# Fitting a minibinder to a DUF4189 protein, swap by swap

A lysine on a loop, offering both a positive charge and an accessible backbone, is the landmark of this site on a DUF4189 domain-containing protein from Burkholderiales. The binder has 94 residues. All structures and binding outcomes here are computed from modelled interfaces, not measured.

Target: MKLLSSLDRRLLPALALGGLLGLAGAQAAPAGDAGPQLIGRLGKVAYYLVPPEQATDRAWYDRAIASVCEASESCFVRFYTNSQGVTPTLPLPEAIEREPTVMFQRSIKHGGQLFRWSCRLARSNNPADCF

Starting binder: DDEDYEEFREELEEHLEEFIEELAKKLVKEGSAAKVMKIGDDEIQIGLTLRNGKIKLQFISTIDGNKEKIREDLKKFADDIEKKVAKLAKESSR

Folding the sequences together gives this model.
């Protein structure tokens, strides 16, 4: 009687080893880019720093906006770089105020949303295309 | 649209007239002042810094478009505040 020929050896140890040796305590830091850094809020507007390497990356802004704005609520956000490395405060220091990158706003009352590049970054000279 | 901007501008001017004295006094005392003005569903935020008798203006608007019109109107207001600041500074030096 050979009950041990094939089935018992294949099924038991392979499944258990893979799942149990996972990094149970590993809280991996995000492997990608840094998220938006909140400077603060004035009125309805929230002000953020964007990492400088992401300043022109539309996809980064799409993710950042999704992370800080609730989809069914009004949301008014402005993004800046801080190339001079000054302490970010509100009202914005002149060094940061001069470095806008993106504005986003959604108004549920008026039923629309708006994304604009700063005129510093936009390729168009038309002022209606940038802020 | 120009008609929509004119309605907004009238409301903006009412807010600015209300706050001019307060802002001028704070500029004389502290060298800087800021104000958030709610206009309908929109908002204008202004920052003013006094340096060597001159006012430097910053602003943020939630209105899409008309940035140069808003800047021009706020610049006229900053000029009015400069006059108030000069008057207040002169009175305190007597």
């Amino acid at each position: 009687m050979k009950l041990l020929s094939s089935l018992d050896r294949r099924l038991l140890p392979a499944l258990a080893l893979g799942g149990l040796l996972g990094l149970a305590g590993a809280q991996a830091a995000p492997a990608g880019d840094a998220g938006p850094q909140l400077i603060g809020r004035l009125g309805k507007v929230a002000y953020y720093l964007v990492p400088p390497e992401q300043a022109t990356d539309r996809a980064w802004y799409d993710r950042a906006i999704a992370s800080v704005c609730e989809a069914s609520e009004s949301c008014f956000v402005r993004f800046y770089t801080n190339s001079q490395g000054v302490t970010p405060t509100l009202p914005l220091p002149e060094a940061i105020e001069r470095e806008p990158t993106v504005m986003f706003q959604r108004s549920i009352k008026h039923g629309g949303q708006l994304f604009r590049w700063s005129c510093r970054l936009a390729r168009s000279n038309n002022p209606a295309d940038c802020f | 649209d120009d008609e929509d901007y004119e309605e907004f501008r009238e409301e903006l001017e009412e807010h600015l007239e209300e706050f001019i004295e307060e802002l001028a006094k704070k500029l004389v005392k502290e060298g800087s002042a800021a104000k958030v003005m709610k206009i309908g569903d929109d908002e204008i935020q202004i920052g003013l810094t006094l340096r060597n008798g001159k006012i430097k203006l910053q602003f943020i608007s939630t209105i899409d478009g008309n940035k140069e019109k808003i800047r021009e109107d706020l610049k006229k207001f900053a000029d009015d505040i400069e006059k108030k600041v000069a008057k207040l500074a002169k009175e305190s030096s007597r």

That lysine is target Lys44. The binder meets its loop and the neighbouring strands mainly with three strands of its own and their adjoining loops. Each round is compared with the working design, the best so far, and every swap is in the binder.

## Round 1: aspartate in place of Lys38

Lys38, on the first strand, has no lasting contact with the target. The swap is predicted to strengthen binding, so it stays.

Asp38 makes no lasting contact either, but binder Asp42 gains a hydrogen bond to target His110 while other contacts rearrange. Reversing the charge may suit a site bearing Lys44 and Lys109.

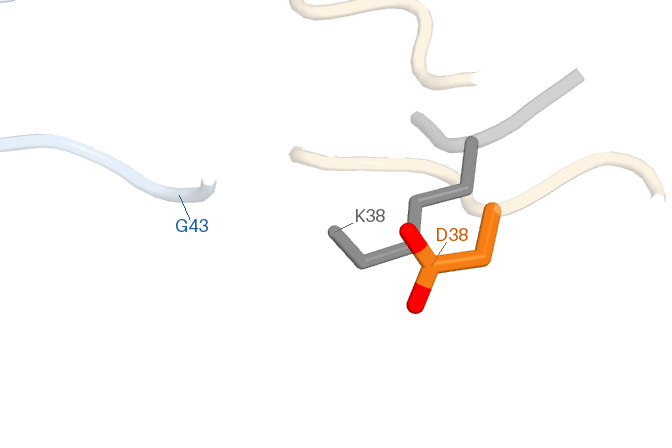
Aspartate in place of Lys38 near target Gly43, with the old side chain gray, the new one orange and the target blue. Throughout, dashed lines are the polar contacts of just the one model drawn; some don't hold up in repeat predictions, and the text doesn't count them.

## Round 2: glycine in place of Ala34

Ala34, also on the first strand, grazes target Leu90 and Pro91. Against the working design, the variant is predicted to bind tighter and is carried forward.

Gly34 still only grazes them, but binder Gln45 now rests against Leu90. Losing the methyl group may let the sheet settle against this hydrophobic loop.

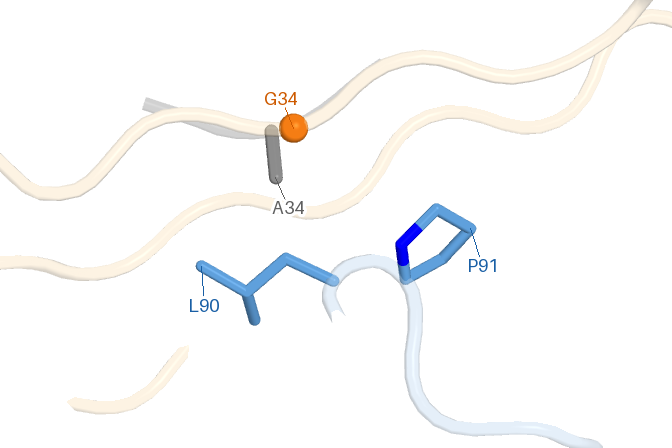
Glycine in place of Ala34, with target Leu90 and Pro91.

## Round 3: aspartate in place of Thr62

Thr62, just past the third strand, leans on target Phe76 and makes a backbone hydrogen bond to target Gln105. The variant is expected to lose affinity and is dropped.

Asp62 keeps the Phe76 contact and forms a salt bridge with target Lys44, but loses the Gln105 bond. The new ion pair probably cannot repay that loss and the cost of putting charge beside an aromatic ring.

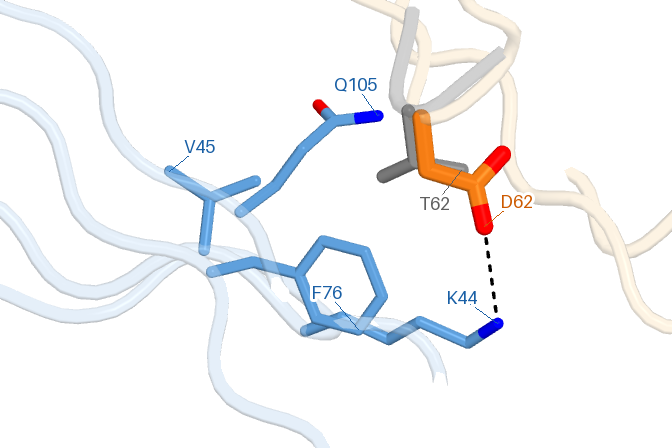
Aspartate in place of Thr62, with target Lys44, Phe76 and Gln105.

## Round 4: methionine in place of Ile63

Loop residue Ile63 brushes target Gln105. Predicted binding gets neither stronger nor weaker, so isoleucine remains.

Met63 finds no regular partner, suggesting this side chain contributes little to the interface.

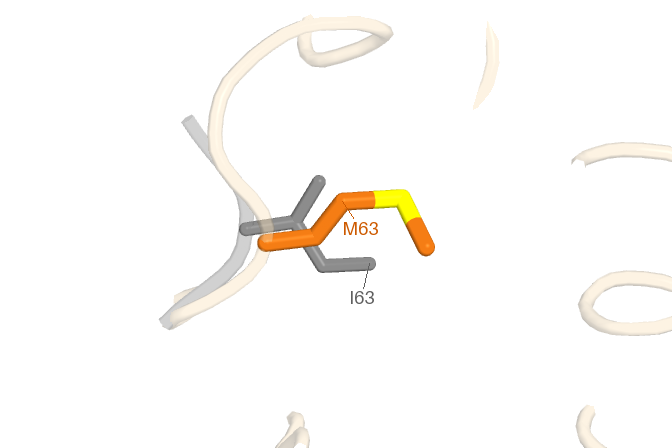
Methionine in place of Ile63.

## Round 5: glutamine in place of Asp4, proline in place of Leu16, valine in place of Ile44, proline in place of Asp64

Of these, only loop residue Asp64 engages the target, touching Leu114 and pairing with Arg116. The variant is modelled to bind tighter, and all four swaps join the working design.

Gln4, in the first helix, and Pro64 both lie against target His110, while Pro16 and Val44 make no lasting contact. The backbones of binder Gly40 and Asp42 gain hydrogen bonds to target Lys44. These additions may outweigh the lost salt bridge, though no single swap can be credited.

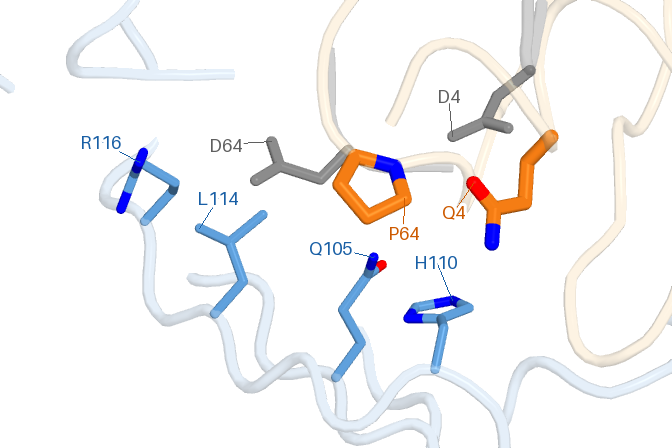
Proline in place of Asp64 and glutamine in place of Asp4, with target His110, Leu114 and Arg116.

## Round 6: tyrosine in place of Gln45, alanine in place of Gly47, aspartate in place of Thr62

On the second strand, Gln45 hydrogen-bonds to target Tyr47 and the Leu42 backbone and touches Leu90, while Gly47 skims Leu90 and Pro91. Thr62 holds target Phe76 and Gln105. The variant is expected to lose a great deal of affinity and is discarded.

No reliable bound arrangement emerges. Asp62 was already unfavourable alone, and tyrosine probably cannot reproduce glutamine's bonds, but the blame cannot be apportioned.

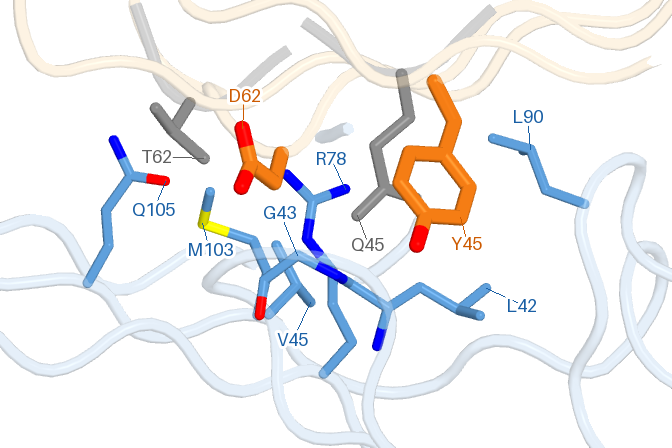
Tyrosine in place of Gln45 and aspartate in place of Thr62, overlaid on the earlier pose with target Leu42, Leu90 and Gln105.

## Round 7: asparagine in place of Asp42

Asp42, on the second strand, bonds to target His110 and, through its backbone, to target Lys44. The computed effect on binding is negligible, so aspartate stays.

Asn42 keeps the backbone bond and loses His110, which binder Asp41 picks up. The charge here appears dispensable.

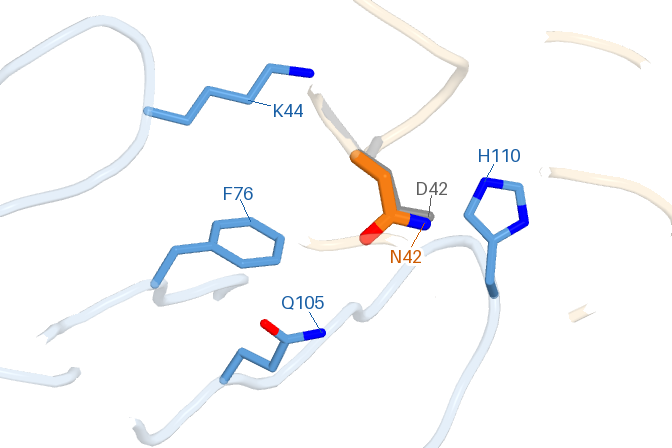
Asparagine in place of Asp42, with target Lys44 and His110.

## Round 8: leucine in place of Ile60

Ile60, on the third strand, lightly touches target Tyr47, Arg78 and Leu92. Variant and working design are computed to bind about equally, and the swap is not kept.

Leu60 nestles against target Val45 and Arg78. Either aliphatic shape seems to serve.

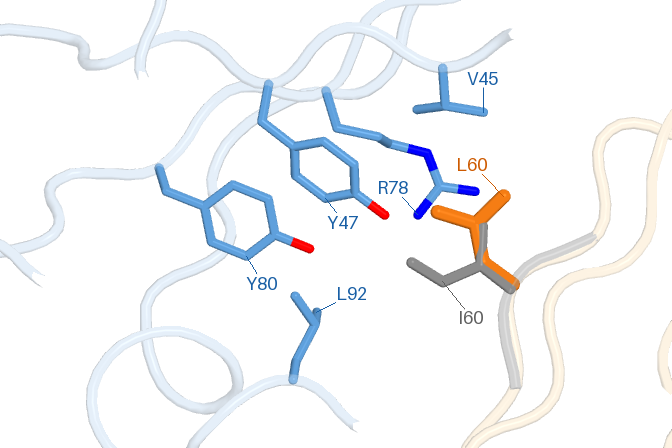
Leucine in place of Ile60, with target Val45, Tyr47, Arg78 and Leu92.

## Round 9: asparagine in place of Gln58

Gln58, on the same strand, lies against target Pro91 and Leu92 and bonds to the Leu92 backbone. The variant should roughly keep the working design's predicted affinity, so glutamine remains.

The shorter Asn58 contacts target Glu97 instead, which may compensate.

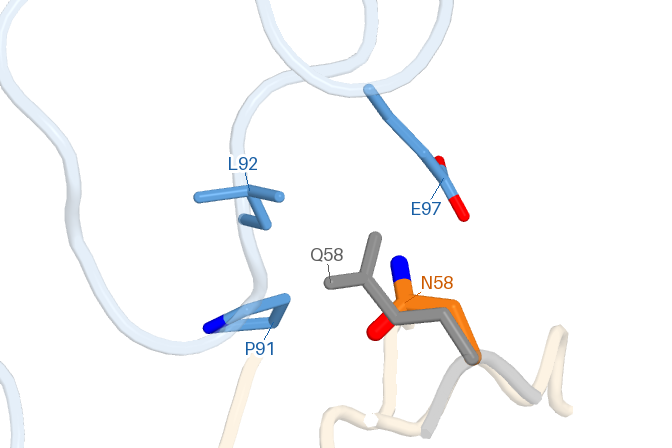
Asparagine in place of Gln58, with target Pro91, Leu92 and Glu97.

## Round 10: tryptophan in place of Asp38, tryptophan in place of Glu43, valine in place of Thr49

Glu43, on the second strand, covers target Gly43 and Lys44 and bonds to the Lys44 backbone. Asp38 grazes target Lys44, and Thr49 grazes target Pro91. The predicted effect is much weaker binding, and the set is dropped.

The model cannot place this variant with confidence. Two bulky rings replacing acids may crowd the lysine loop, though neither is tested alone.

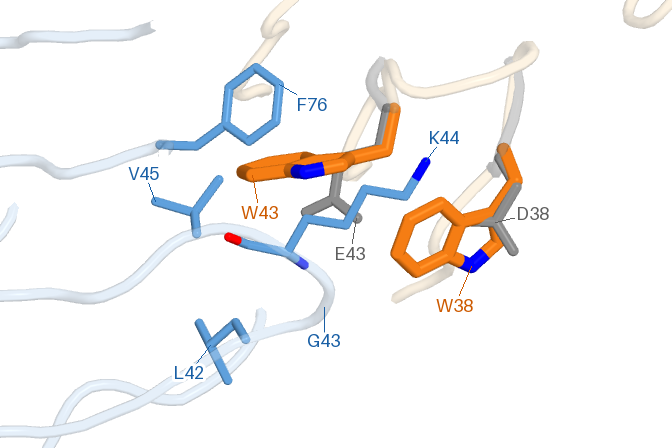
Tryptophans in place of Glu43 and Asp38, overlaid on the earlier pose with target Gly43 and Lys44.

## Round 11: alanine in place of Lys56, tyrosine in place of Ile60, histidine in place of Thr62, glutamate in place of Pro64

Lys56 brushes target Glu94, and Ile60 brushes target Tyr47, Arg78 and Leu92. Thr62 holds target Phe76 and Gln105, and Pro64 meets target His110. The variant is predicted to bind far more weakly and is set aside.

Ala56 loses contact, yet Tyr60 bonds to target Glu97, His62 retains both partners and Glu64 pairs with target Arg116. Binder Lys67 does come near the like-charged Arg116, but the contacts do not readily explain so large a loss.

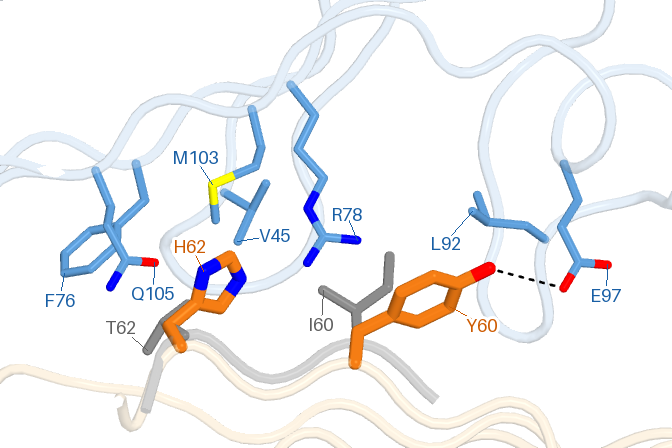
Histidine in place of Thr62 and tyrosine in place of Ile60, with target Phe76, Arg78, Glu97 and Gln105.

## Round 12: serine in place of Asp1, tyrosine in place of Phe19, glycine in place of Leu48

Asp1 and helical Phe19 have no regular target partners, and Leu48, on the second strand, skims target Pro91. The variant is expected to gain affinity and becomes the working design.

The swapped residues add no contacts, but the binder shifts. Its Glu7 now pairs with target Lys109 and bonds to His110, and its Asp38 pairs with target Lys44, while some earlier contacts lapse. The gain plausibly comes from this repositioning, whichever swap causes it.

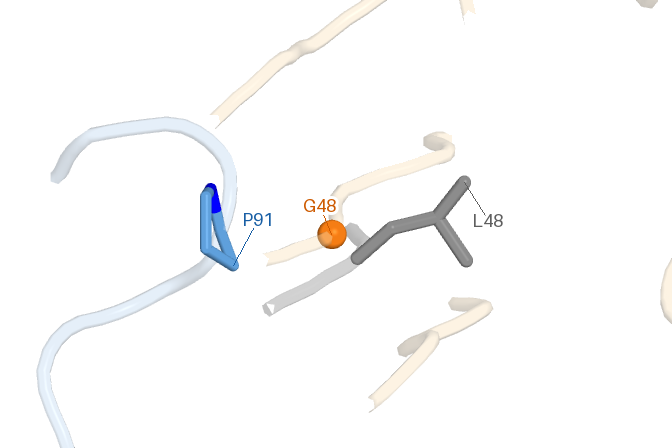
Glycine in place of Leu48, with target Pro91.

## Round 13: threonine in place of Gln45

Gln45 still bonds to target Tyr47 and the Leu42 backbone and touches Leu90. Binding is predicted to get far weaker, so glutamine stays.

Thr45 loses those bonds and only grazes Leu90, and binder Asp38 loses its salt bridge. Threonine is polar but probably too short, and it lacks the amide that can donate and accept bonds at a distance.

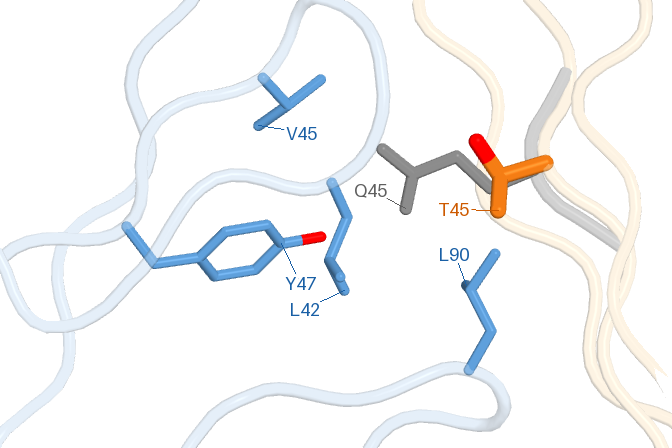
Threonine in place of Gln45, with target Leu42, Tyr47 and Leu90.

## Round 14: alanine in place of Val85

Val85, in the second helix, makes no lasting target contact. The two designs are modelled to bind alike, and valine is retained.

Ala85 makes none either, consistent with a position outside the interface.

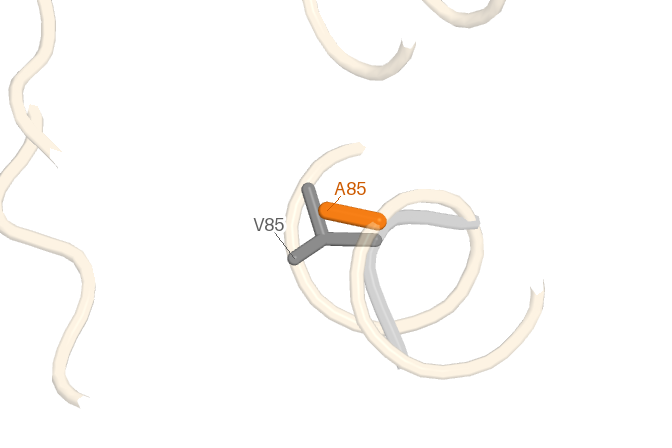
Alanine in place of Val85.

## Round 15: isoleucine in place of Gly34, methionine in place of Lys35, glutamine in place of Ile46, isoleucine in place of Gln58

Gly34, Lys35 and Ile46 all skim target Leu90. Gln58 lies against target Pro91 and Leu92, bonding to the Leu92 backbone and Glu97. The variant is expected to lose much of its affinity and is not kept.

No dependable complex is found. Bulk at 34 may obstruct the target loop, and Ile58 has no polar side chain for those bonds, but the four swaps cannot be separated.

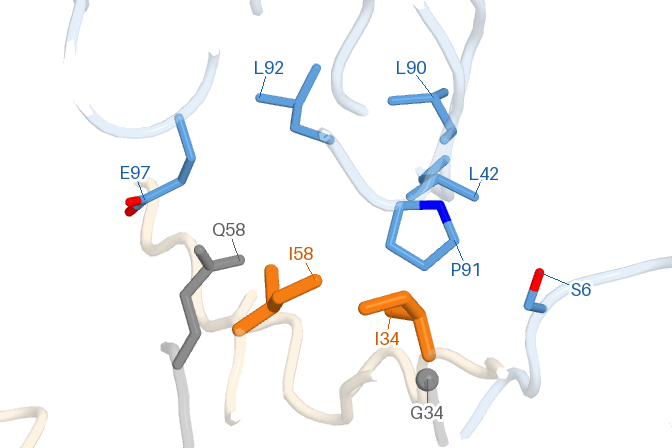
Isoleucines in place of Gln58 and Gly34, with target Leu90, Pro91, Leu92 and Glu97.

## Round 16: histidine in place of Pro64

Pro64 now only brushes target Gln105 and Leu114. Computed binding stays about the same, so proline remains.

His64 grazes Leu114, the binder moves, and its Lys67 loses a bond to the backbone of target Cys130. This position seems peripheral in the present pose.

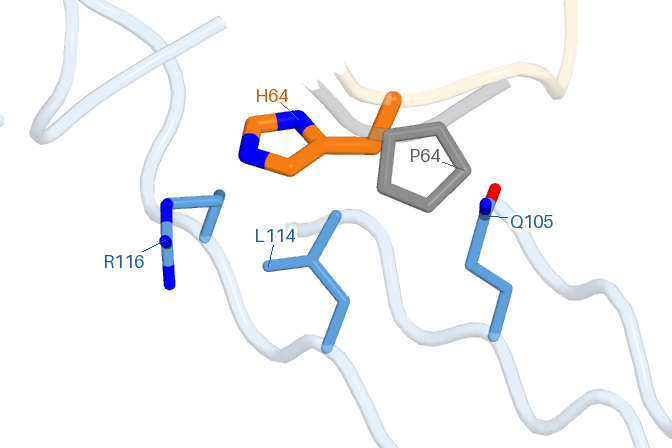
Histidine in place of Pro64, with target Gln105, Leu114 and Arg116.

## What this target wants

The best design is the one from round 12, which also carries the swaps from rounds 1, 2 and 5. It is predicted to bind far better than the start, with a confidently modelled interface.

Final binder: SDEQYEEFREELEEHPEEYIEELAKKLVKEGSAGKVMDIGDDEVQIGGTLRNGKIKLQFISTIPGNKEKIREDLKKFADDIEKKVAKLAKESSR

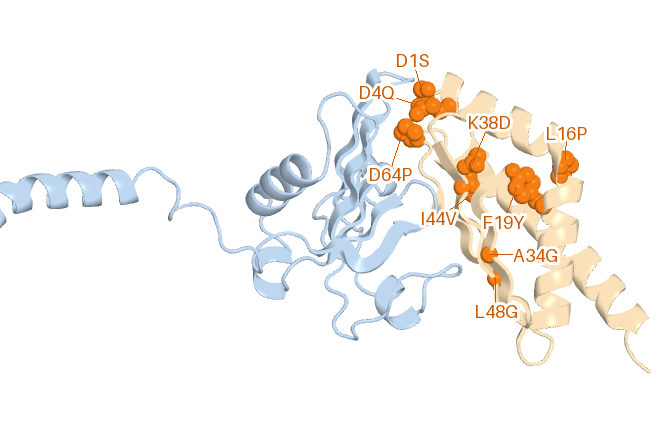
The final complex, with the target pale blue, the binder pale orange and side chains changed from the start as orange spheres.

The predictions most clearly favor binder Gln45, whose long amide reaches target Tyr47 and the Leu42 backbone. They also favor Thr62 over aspartate beside target Phe76, preserving the backbone bond to Gln105, next to binder Ser61's backbone bond to target Arg78.

Around the target's basic loops, the favored design presents acids: Asp38 and Glu43 at Lys44, and Glu7 and Asp41 near Lys109. The backbones of binder Gly40 and Asp42 also hold Lys44. Facing target Leu90 through Leu92, the predictions favor glycine at binder position 34, with an amide at 58 and isoleucine or leucine at 60 both serving.

Avoid shortening Gln45 or trading Thr62's backbone bond for a salt bridge. Be wary of bulky replacements along the binder's contacting strands too, though that evidence comes only from combined swaps.